Q: The target is an HxlR family transcriptional regulator from Actinomycetes, possibly one domain of it, with this sequence: MATGLTGYDLLAEACPTRQVVYRLGDKWTLLVLYALSQRPHRFRELQRAVEGISQRMLTQTLRGLERDGLVDRAVAPTTPPQVTYSLTALGISLSDVVVRVRVWAYENIERIEIARHSYDAAADSDMQ
The starting binder is a nanobody, numbered straight along the chain rather than by an antibody scheme: EVQLVESGGGLVQAGGSLRLSCVASGITSGILFMAWYRQPPGNERDWVATINGGYTFYADSVKGRFTVSRDNAKNTLYLQMNSLEPEDTATYYCWDFEYKIWGQGTLVTVSS
Structures and binding effects here are all computed predictions, not experimental findings. Take the first variant, with two edits in CDR2, Y55T and F57Y. What is its predicted consequence for binding?

A: Strongly reduced binding, by prediction. In the starting design, the binder's Tyr55 lies against the target's Val99, Arg100 and Val103, while its Phe57 packs against Tyr34, Gln38 and Val99. With Thr55 and Tyr57 the model gives no placement it trusts, so the new contacts can't be read. Threonine is much smaller than tyrosine and has no ring, which may cost contact area, but the two edits came together and neither can be singled out. The starting design stays the running best.

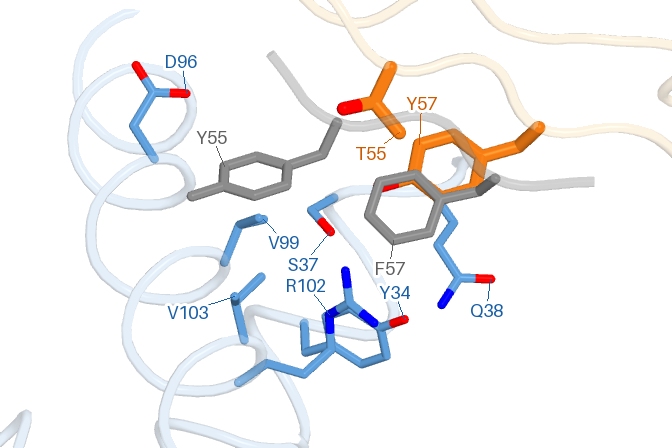
Y55T and F57Y near the target's Tyr34, Gln38, Val99 and Val103, with the old side chains gray, the new ones orange and the target's residues blue. Here and below, any dashes link polar atoms that lie close in one sampled model; a bond that most other predictions lack is treated as absent in the text.

Q: Next, L32T in CDR1 together with N52Q in CDR2. Is this variant predicted to outperform the running best?

A: No, it is predicted to underperform by a wide margin. The binder's Leu32 packs on the target's Ile92. Its Asn52 does two polar jobs, with side-chain hydrogen bonds to the backbone of Ser37 and to Ser95. The modelled pose of the variant is too uncertain to show what replaces them. Threonine is less greasy than leucine, and glutamine is longer than asparagine, so either swap could plausibly hurt. The pair is not carried forward.

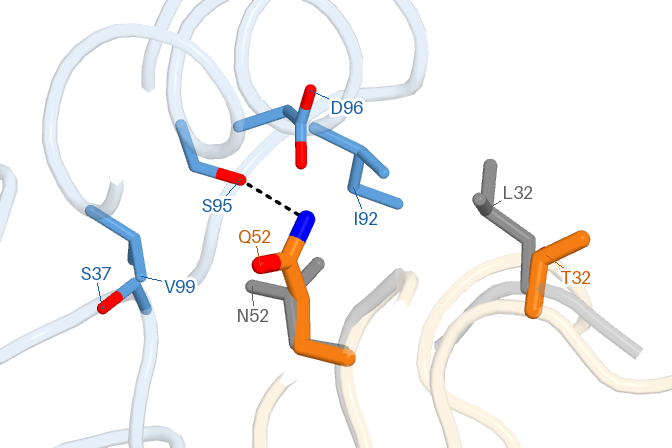
L32T and N52Q beside the target's Ser37, Ile92 and Ser95.

Q: Does the variant with F33L in CDR1 and F57Y in CDR2 lose or gain predicted affinity relative to the running best?

A: It is predicted to lose affinity, plainly though not drastically. The binder's Phe33 covers a patch made of the target's Ser37, Gln38, Leu87 and Ile92, and Phe57 has its contacts with Tyr34, Gln38 and Val99. Neither replacement is placed with confidence. Leucine lacks the ring of phenylalanine, and tyrosine adds a polar hydroxyl to a mostly greasy side chain; the loss could come from one or both. The starting design remains the running best.

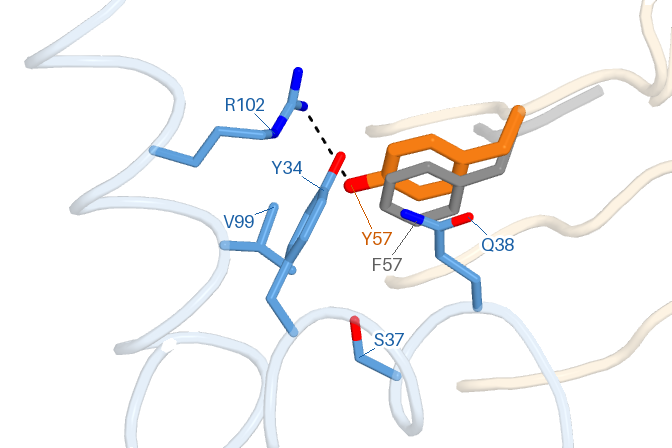
F57Y with the target's Tyr34, Gln38 and Val99.

Q: With a budget only for variants predicted to improve binding, does F57L in CDR2 with E98G in CDR3 qualify?

A: It doesn't; predicted binding goes down sharply. Phe57 is the aromatic contact to the target's Tyr34, Gln38 and Val99, whereas the binder's Glu98 makes only marginal contact with Ile92. The model can't position the variant reliably. Leucine keeps the greasy character at 57 but drops the aromatic ring, which may matter here. Glycine at 98 removes a whole side chain, so its share of the loss stays open. Neither edit is kept.

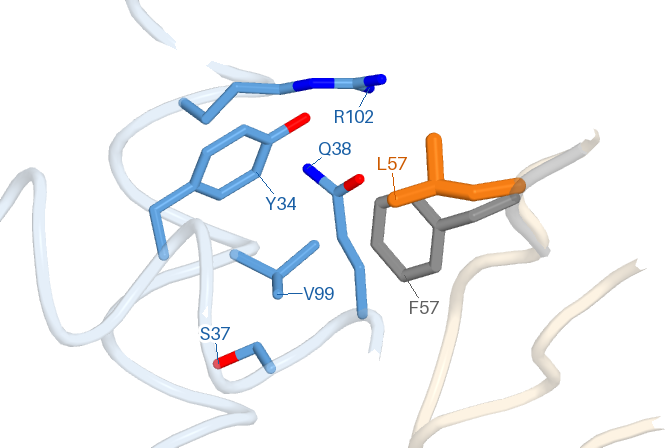
F57L laid onto the earlier design's pose, near the target's Tyr34, Gln38 and Val99.

Q: What is the predicted binding consequence of F33I in CDR1 combined with Y55W in CDR2?

A: Enhanced binding, by prediction, and this variant becomes the running best. At 33, the contact shrinks: the phenylalanine touched the target's Ser37, Gln38, Leu87 and Ile92, while the isoleucine packs on Ile92 alone. At 55, the tryptophan keeps the tyrosine's contacts with Val99, Arg100 and Val103 and adds a hydrogen bond to Asp96. The larger aromatic side chain, with its polar NH group, is the likelier source of the gain, but the pair was not split. Ile33 and Trp55 are both carried forward.

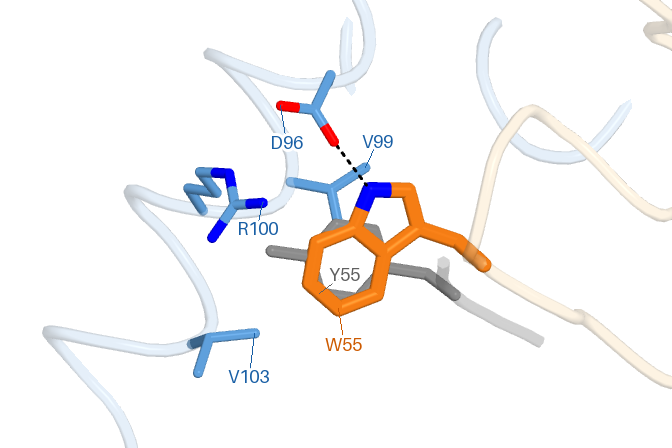
Y55W against the target's Asp96, Val99, Arg100 and Val103.

Q: N52S, a single edit in CDR2: is it predicted to outperform the running best?

A: No, it is predicted to underperform badly. Asn52 reaches the backbone of the target's Ser37 and the Ser95 side chain through hydrogen bonds. Serine is also polar, but it is shorter and has no amide, so it probably can't serve both partners. The variant's own pose is too doubtful to check that. Since this edit stands alone, the predicted loss belongs to position 52, and asparagine stays.

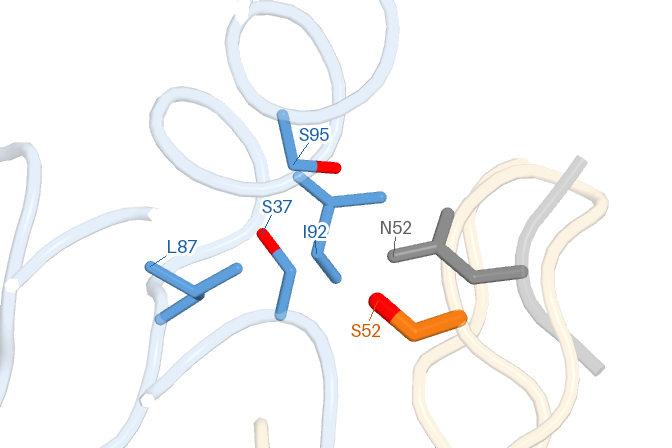
N52S near the target's Ser37, Ile92 and Ser95.

Q: Does G54D in CDR2 with E98Q in CDR3 lose or gain predicted affinity against the running best?

A: Neither; predicted affinity is about level. Gly54 has no lasting contact with the target, and Asp54 finds none. Glu98 has none in the running best either, while Gln98 just grazes the target's Ile92. Elsewhere, the binder's Asn52 loses its hydrogen bond to the backbone of Ser37. Edits at the margin of the interface would be expected to shift little, though small opposing effects could also cancel. The running best is unchanged, with Gly54 and Glu98 still in place.

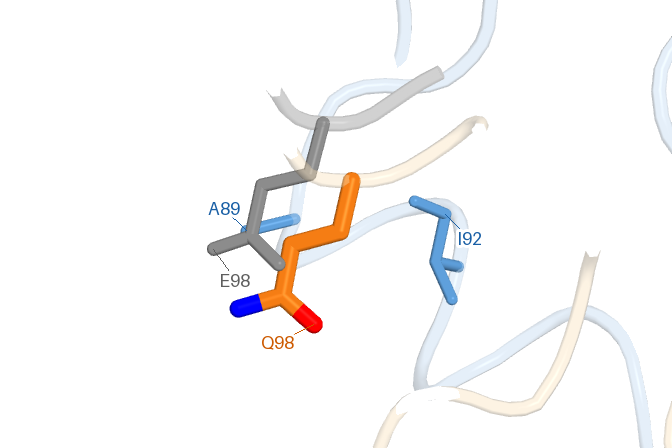
E98Q near the target's Ala89 and Ile92.

Q: Does T50V, a single CDR2 edit, qualify as a predicted improvement?

A: It doesn't; predicted binding falls steeply. The side chain of Thr50 hydrogen-bonds to the backbone of the target's Gln38 and also packs on that residue. Valine is nearly the same size but has no hydroxyl, so the missing hydrogen bond is the natural suspect. No reliable pose is available for the variant to confirm it. Thr50 is retained.

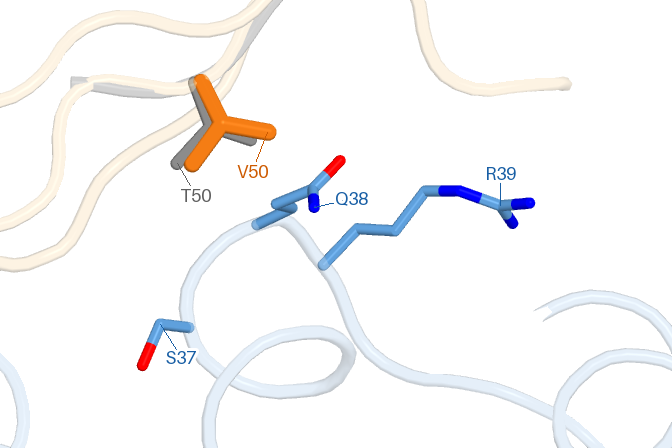
T50V laid onto the earlier design's pose, near the target's Ser37, Gln38 and Arg39.

Q: What does F97I, in CDR3, do to predicted binding?

A: It reduces it greatly. The binder's Phe97 packs on the target's Arg39 and Pro40. Isoleucine is also greasy, but it is smaller and not aromatic, so it probably covers less of this surface. How it would sit is not something the model predicts with confidence. The edit came alone, so the loss is tied to position 97, and the phenylalanine stays.

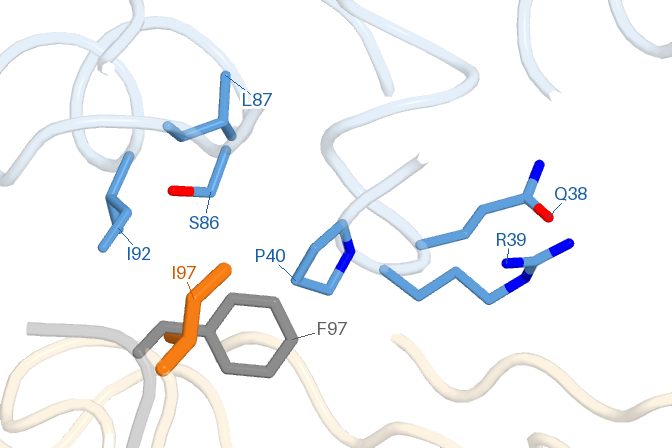
F97I among the target's Gln38, Arg39, Pro40 and Ile92.

Q: And K100N, also in CDR3: is it predicted to outperform the running best?

A: No, it is predicted to do worse, by a clear but not extreme margin. Lys100 forms a salt bridge with the target's Asp72. Asn100 is neutral and shows no lasting contact with the target. The binder's Trp95 picks up packing on Pro40, which evidently does not make up the difference in the prediction. Loss of the positive charge opposite an acid is the simplest explanation. Lys100 stays.

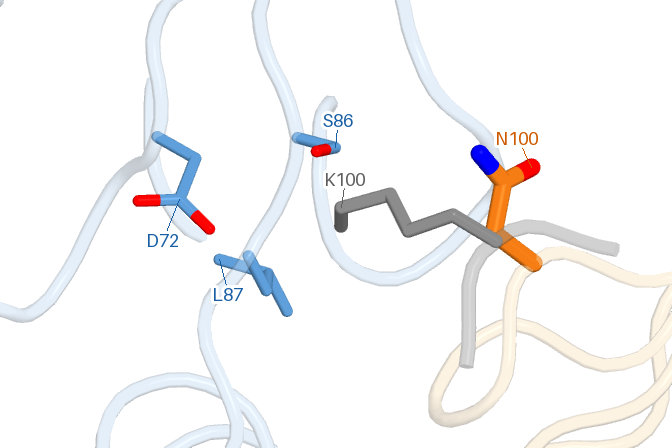
K100N near the target's Asp72, Ser86 and Leu87.

Q: Now W55K in CDR2. Is predicted affinity lost or gained relative to the running best?

A: Lost, and heavily. Trp55 hydrogen-bonds to the target's Asp96 and packs on Val99, Arg100 and Val103. Lysine could in principle be drawn to the acid, but it gives up the broad aromatic surface, and that probably outweighs any attraction. The variant's pose is not dependable enough to show where the lysine goes. Trp55 remains in the running best.

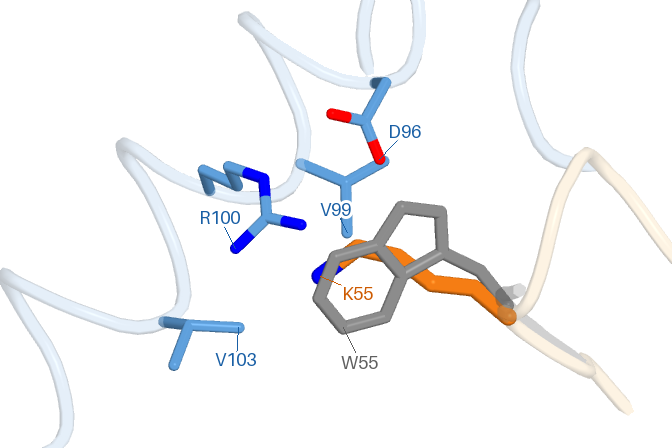
W55K laid onto the earlier design's pose, near the target's Asp96, Val99, Arg100 and Val103.

Q: Does I31T in CDR1 with W55Y in CDR2 qualify as a predicted improvement?

A: It doesn't; predicted binding goes down, plainly rather than drastically. Residue 31 has no lasting contact with the target as isoleucine or as threonine. Tyr55 still packs on the target's Val99, Arg100 and Val103 but lacks the hydrogen bond to Asp96, and the binder's Asn52 loses its bond to the backbone of Ser37. The smaller aromatic at 55 is a reasonable suspect, though I31T cannot be cleared. Ile31 and Trp55 both stay.

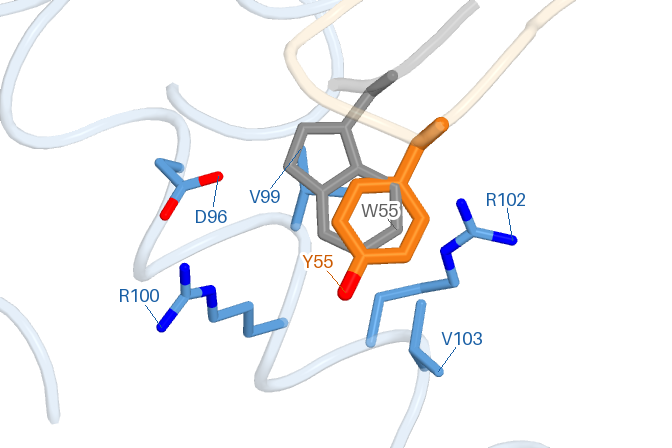
W55Y near the target's Asp96, Val99, Arg100 and Val103.

Q: What is the predicted consequence of I31E in CDR1 together with E98Q in CDR3?

A: Enhanced binding, by prediction, so this variant is the new running best. Glu31, like Ile31, makes no lasting contact with the target. Gln98 brushes Ile92, and the binder's Trp95 gains packing on Pro40. That new packing may help, but the contacts don't show how either edit would bring it about. E98Q was level when paired with G54D, which hints at I31E without proving it. Glu31 and Gln98 join Ile33 and Trp55.

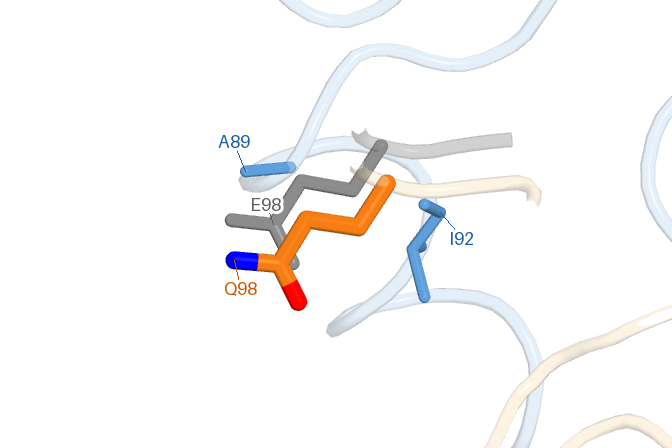
E98Q near the target's Ala89 and Ile92.

Q: M34A, a single edit in CDR1: is it predicted to outperform the running best?

A: Yes, it is predicted to outperform, and it becomes the running best. Neither Met34 nor Ala34 has a lasting contact with the target, so the contacts don't explain the gain. Alanine is much smaller, and an indirect effect within the nanobody is possible, but that is a guess. Ala34 is carried forward.

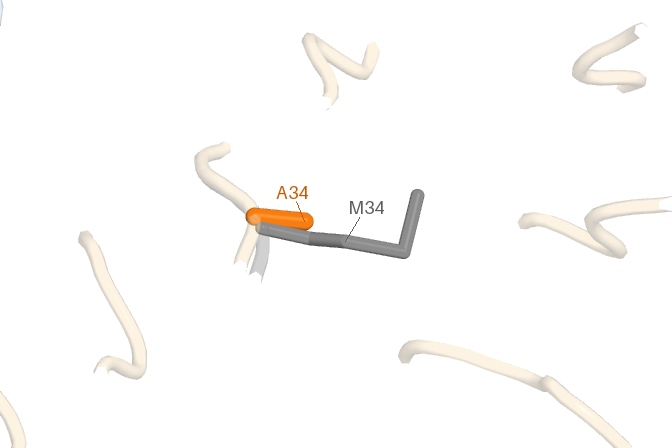
M34A, with no target residue close enough to be drawn.

Q: Does K100L, in CDR3, lose or gain predicted affinity?

A: It loses a great deal. In the running best, Lys100 has its salt bridge with the target's Asp72 plus hydrogen bonds to Ser86 and to the backbone of Leu87. Leucine has neither charge nor any polar group in its side chain, so it can't replace any of these. The model offers no trustworthy pose for it. Lys100 stays.

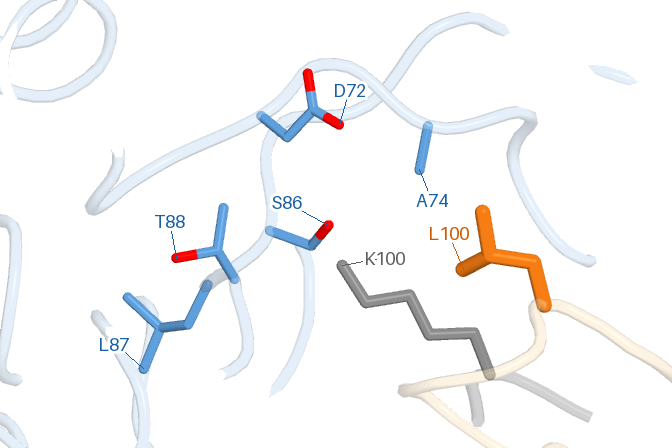
K100L near the target's Asp72, Ser86 and Leu87.

Q: Does T50H, in CDR2, qualify as a predicted improvement?

A: It doesn't; predicted binding drops sharply. Thr50 still hydrogen-bonds to the backbone of the target's Gln38 and packs on the same residue. Histidine can hydrogen-bond too, but it is considerably bulkier, which may not suit a spot filled by a small side chain. Its placement is unresolved. Thr50 is kept.

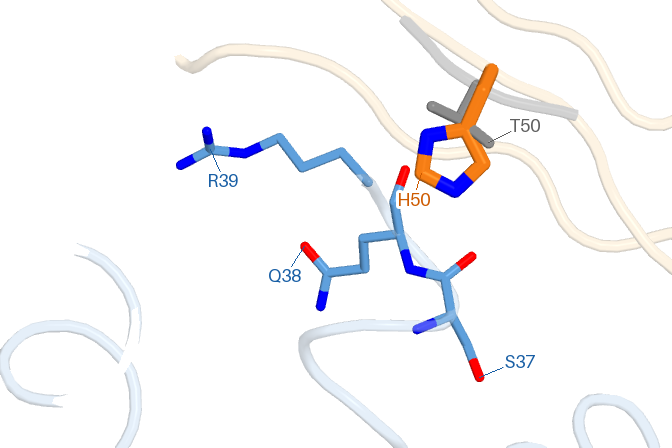
T50H laid onto the earlier design's pose, near the target's Ser37, Gln38 and Arg39.

Q: Last, N52D in CDR2 with K100Q in CDR3. What is the predicted effect on binding?

A: Strongly reduced binding. Asn52 holds the target's Ser37 backbone and Ser95, and Lys100 holds Asp72, Ser86 and the backbone of Leu87. Aspartate swaps a neutral amide for a negative charge, and glutamine gives up the positive charge facing Asp72. Either change could do harm, and with no clear pose for the pair, the blame can't be divided. Neither edit is kept.

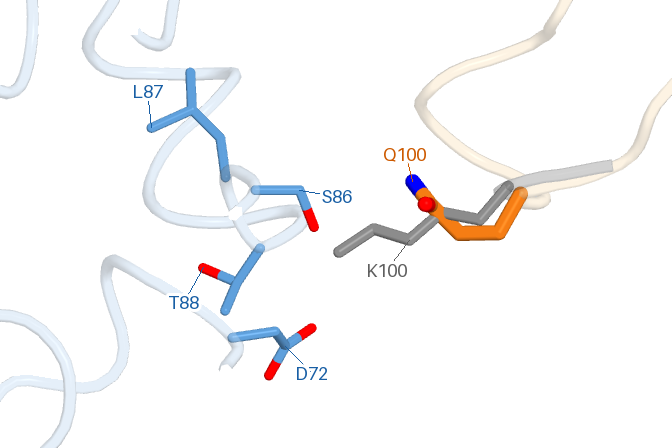
K100Q laid onto the earlier design's pose, near the target's Asp72, Ser86 and Leu87.

Q: Which design is the overall best, and how does it differ from the start?

A: It is the running best that M34A produced, with five edits in all: I31E, F33I, M34A, Y55W and E98Q. It is predicted to bind far better than the start, and its modelled interface carries moderate confidence. Its sequence: EVQLVESGGGLVQAGGSLRLSCVASGITSGELIAAWYRQPPGNERDWVATINGGWTFYADSVKGRFTVSRDNAKNTLYLQMNSLEPEDTATYYCWDFQYKIWGQGTLVTVSS

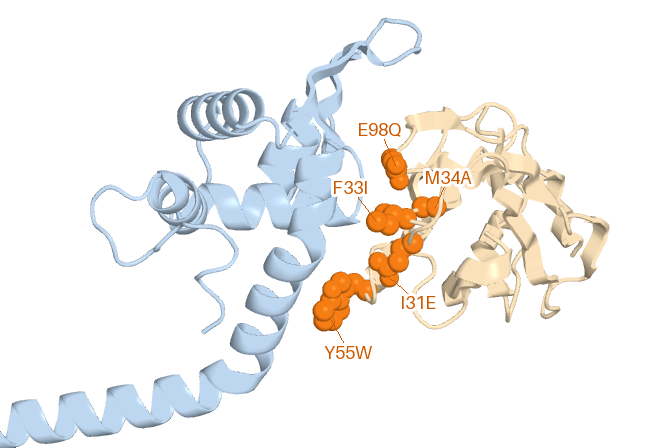
The whole final complex, with the target pale blue, the binder pale orange and the side chains that differ from the start as orange spheres.

Q: What does this target want from a binder?

A: The predictions favor a broad aromatic side chain at 55, ideally tryptophan, over the target's Val99, Arg100 and Val103 with a hydrogen bond to Asp96; lysine there is heavily penalized. They favor phenylalanine at 97, which in the final model covers Gln38, Arg39 and Ile92. Phenylalanine at 57 also looks worth keeping, though its replacements were only tried alongside other edits.

The polar positions look exacting. At 50, a small side chain with a hydroxyl suits the Gln38 backbone, and neither valine nor histidine substitutes for it. At 52, asparagine serves Ser37 and Ser95; serine alone fares far worse, and glutamine and aspartate lose in pairs. At 100, lysine answers Asp72, and neutral replacements are best avoided.

Isoleucine at 33, against Ile92, is acceptable in a winning pair, but its own effect is unknown. Positions without direct contact still deserve attention: alanine at 34 is favored by itself, while glutamate at 31 is favored only in company with E98Q.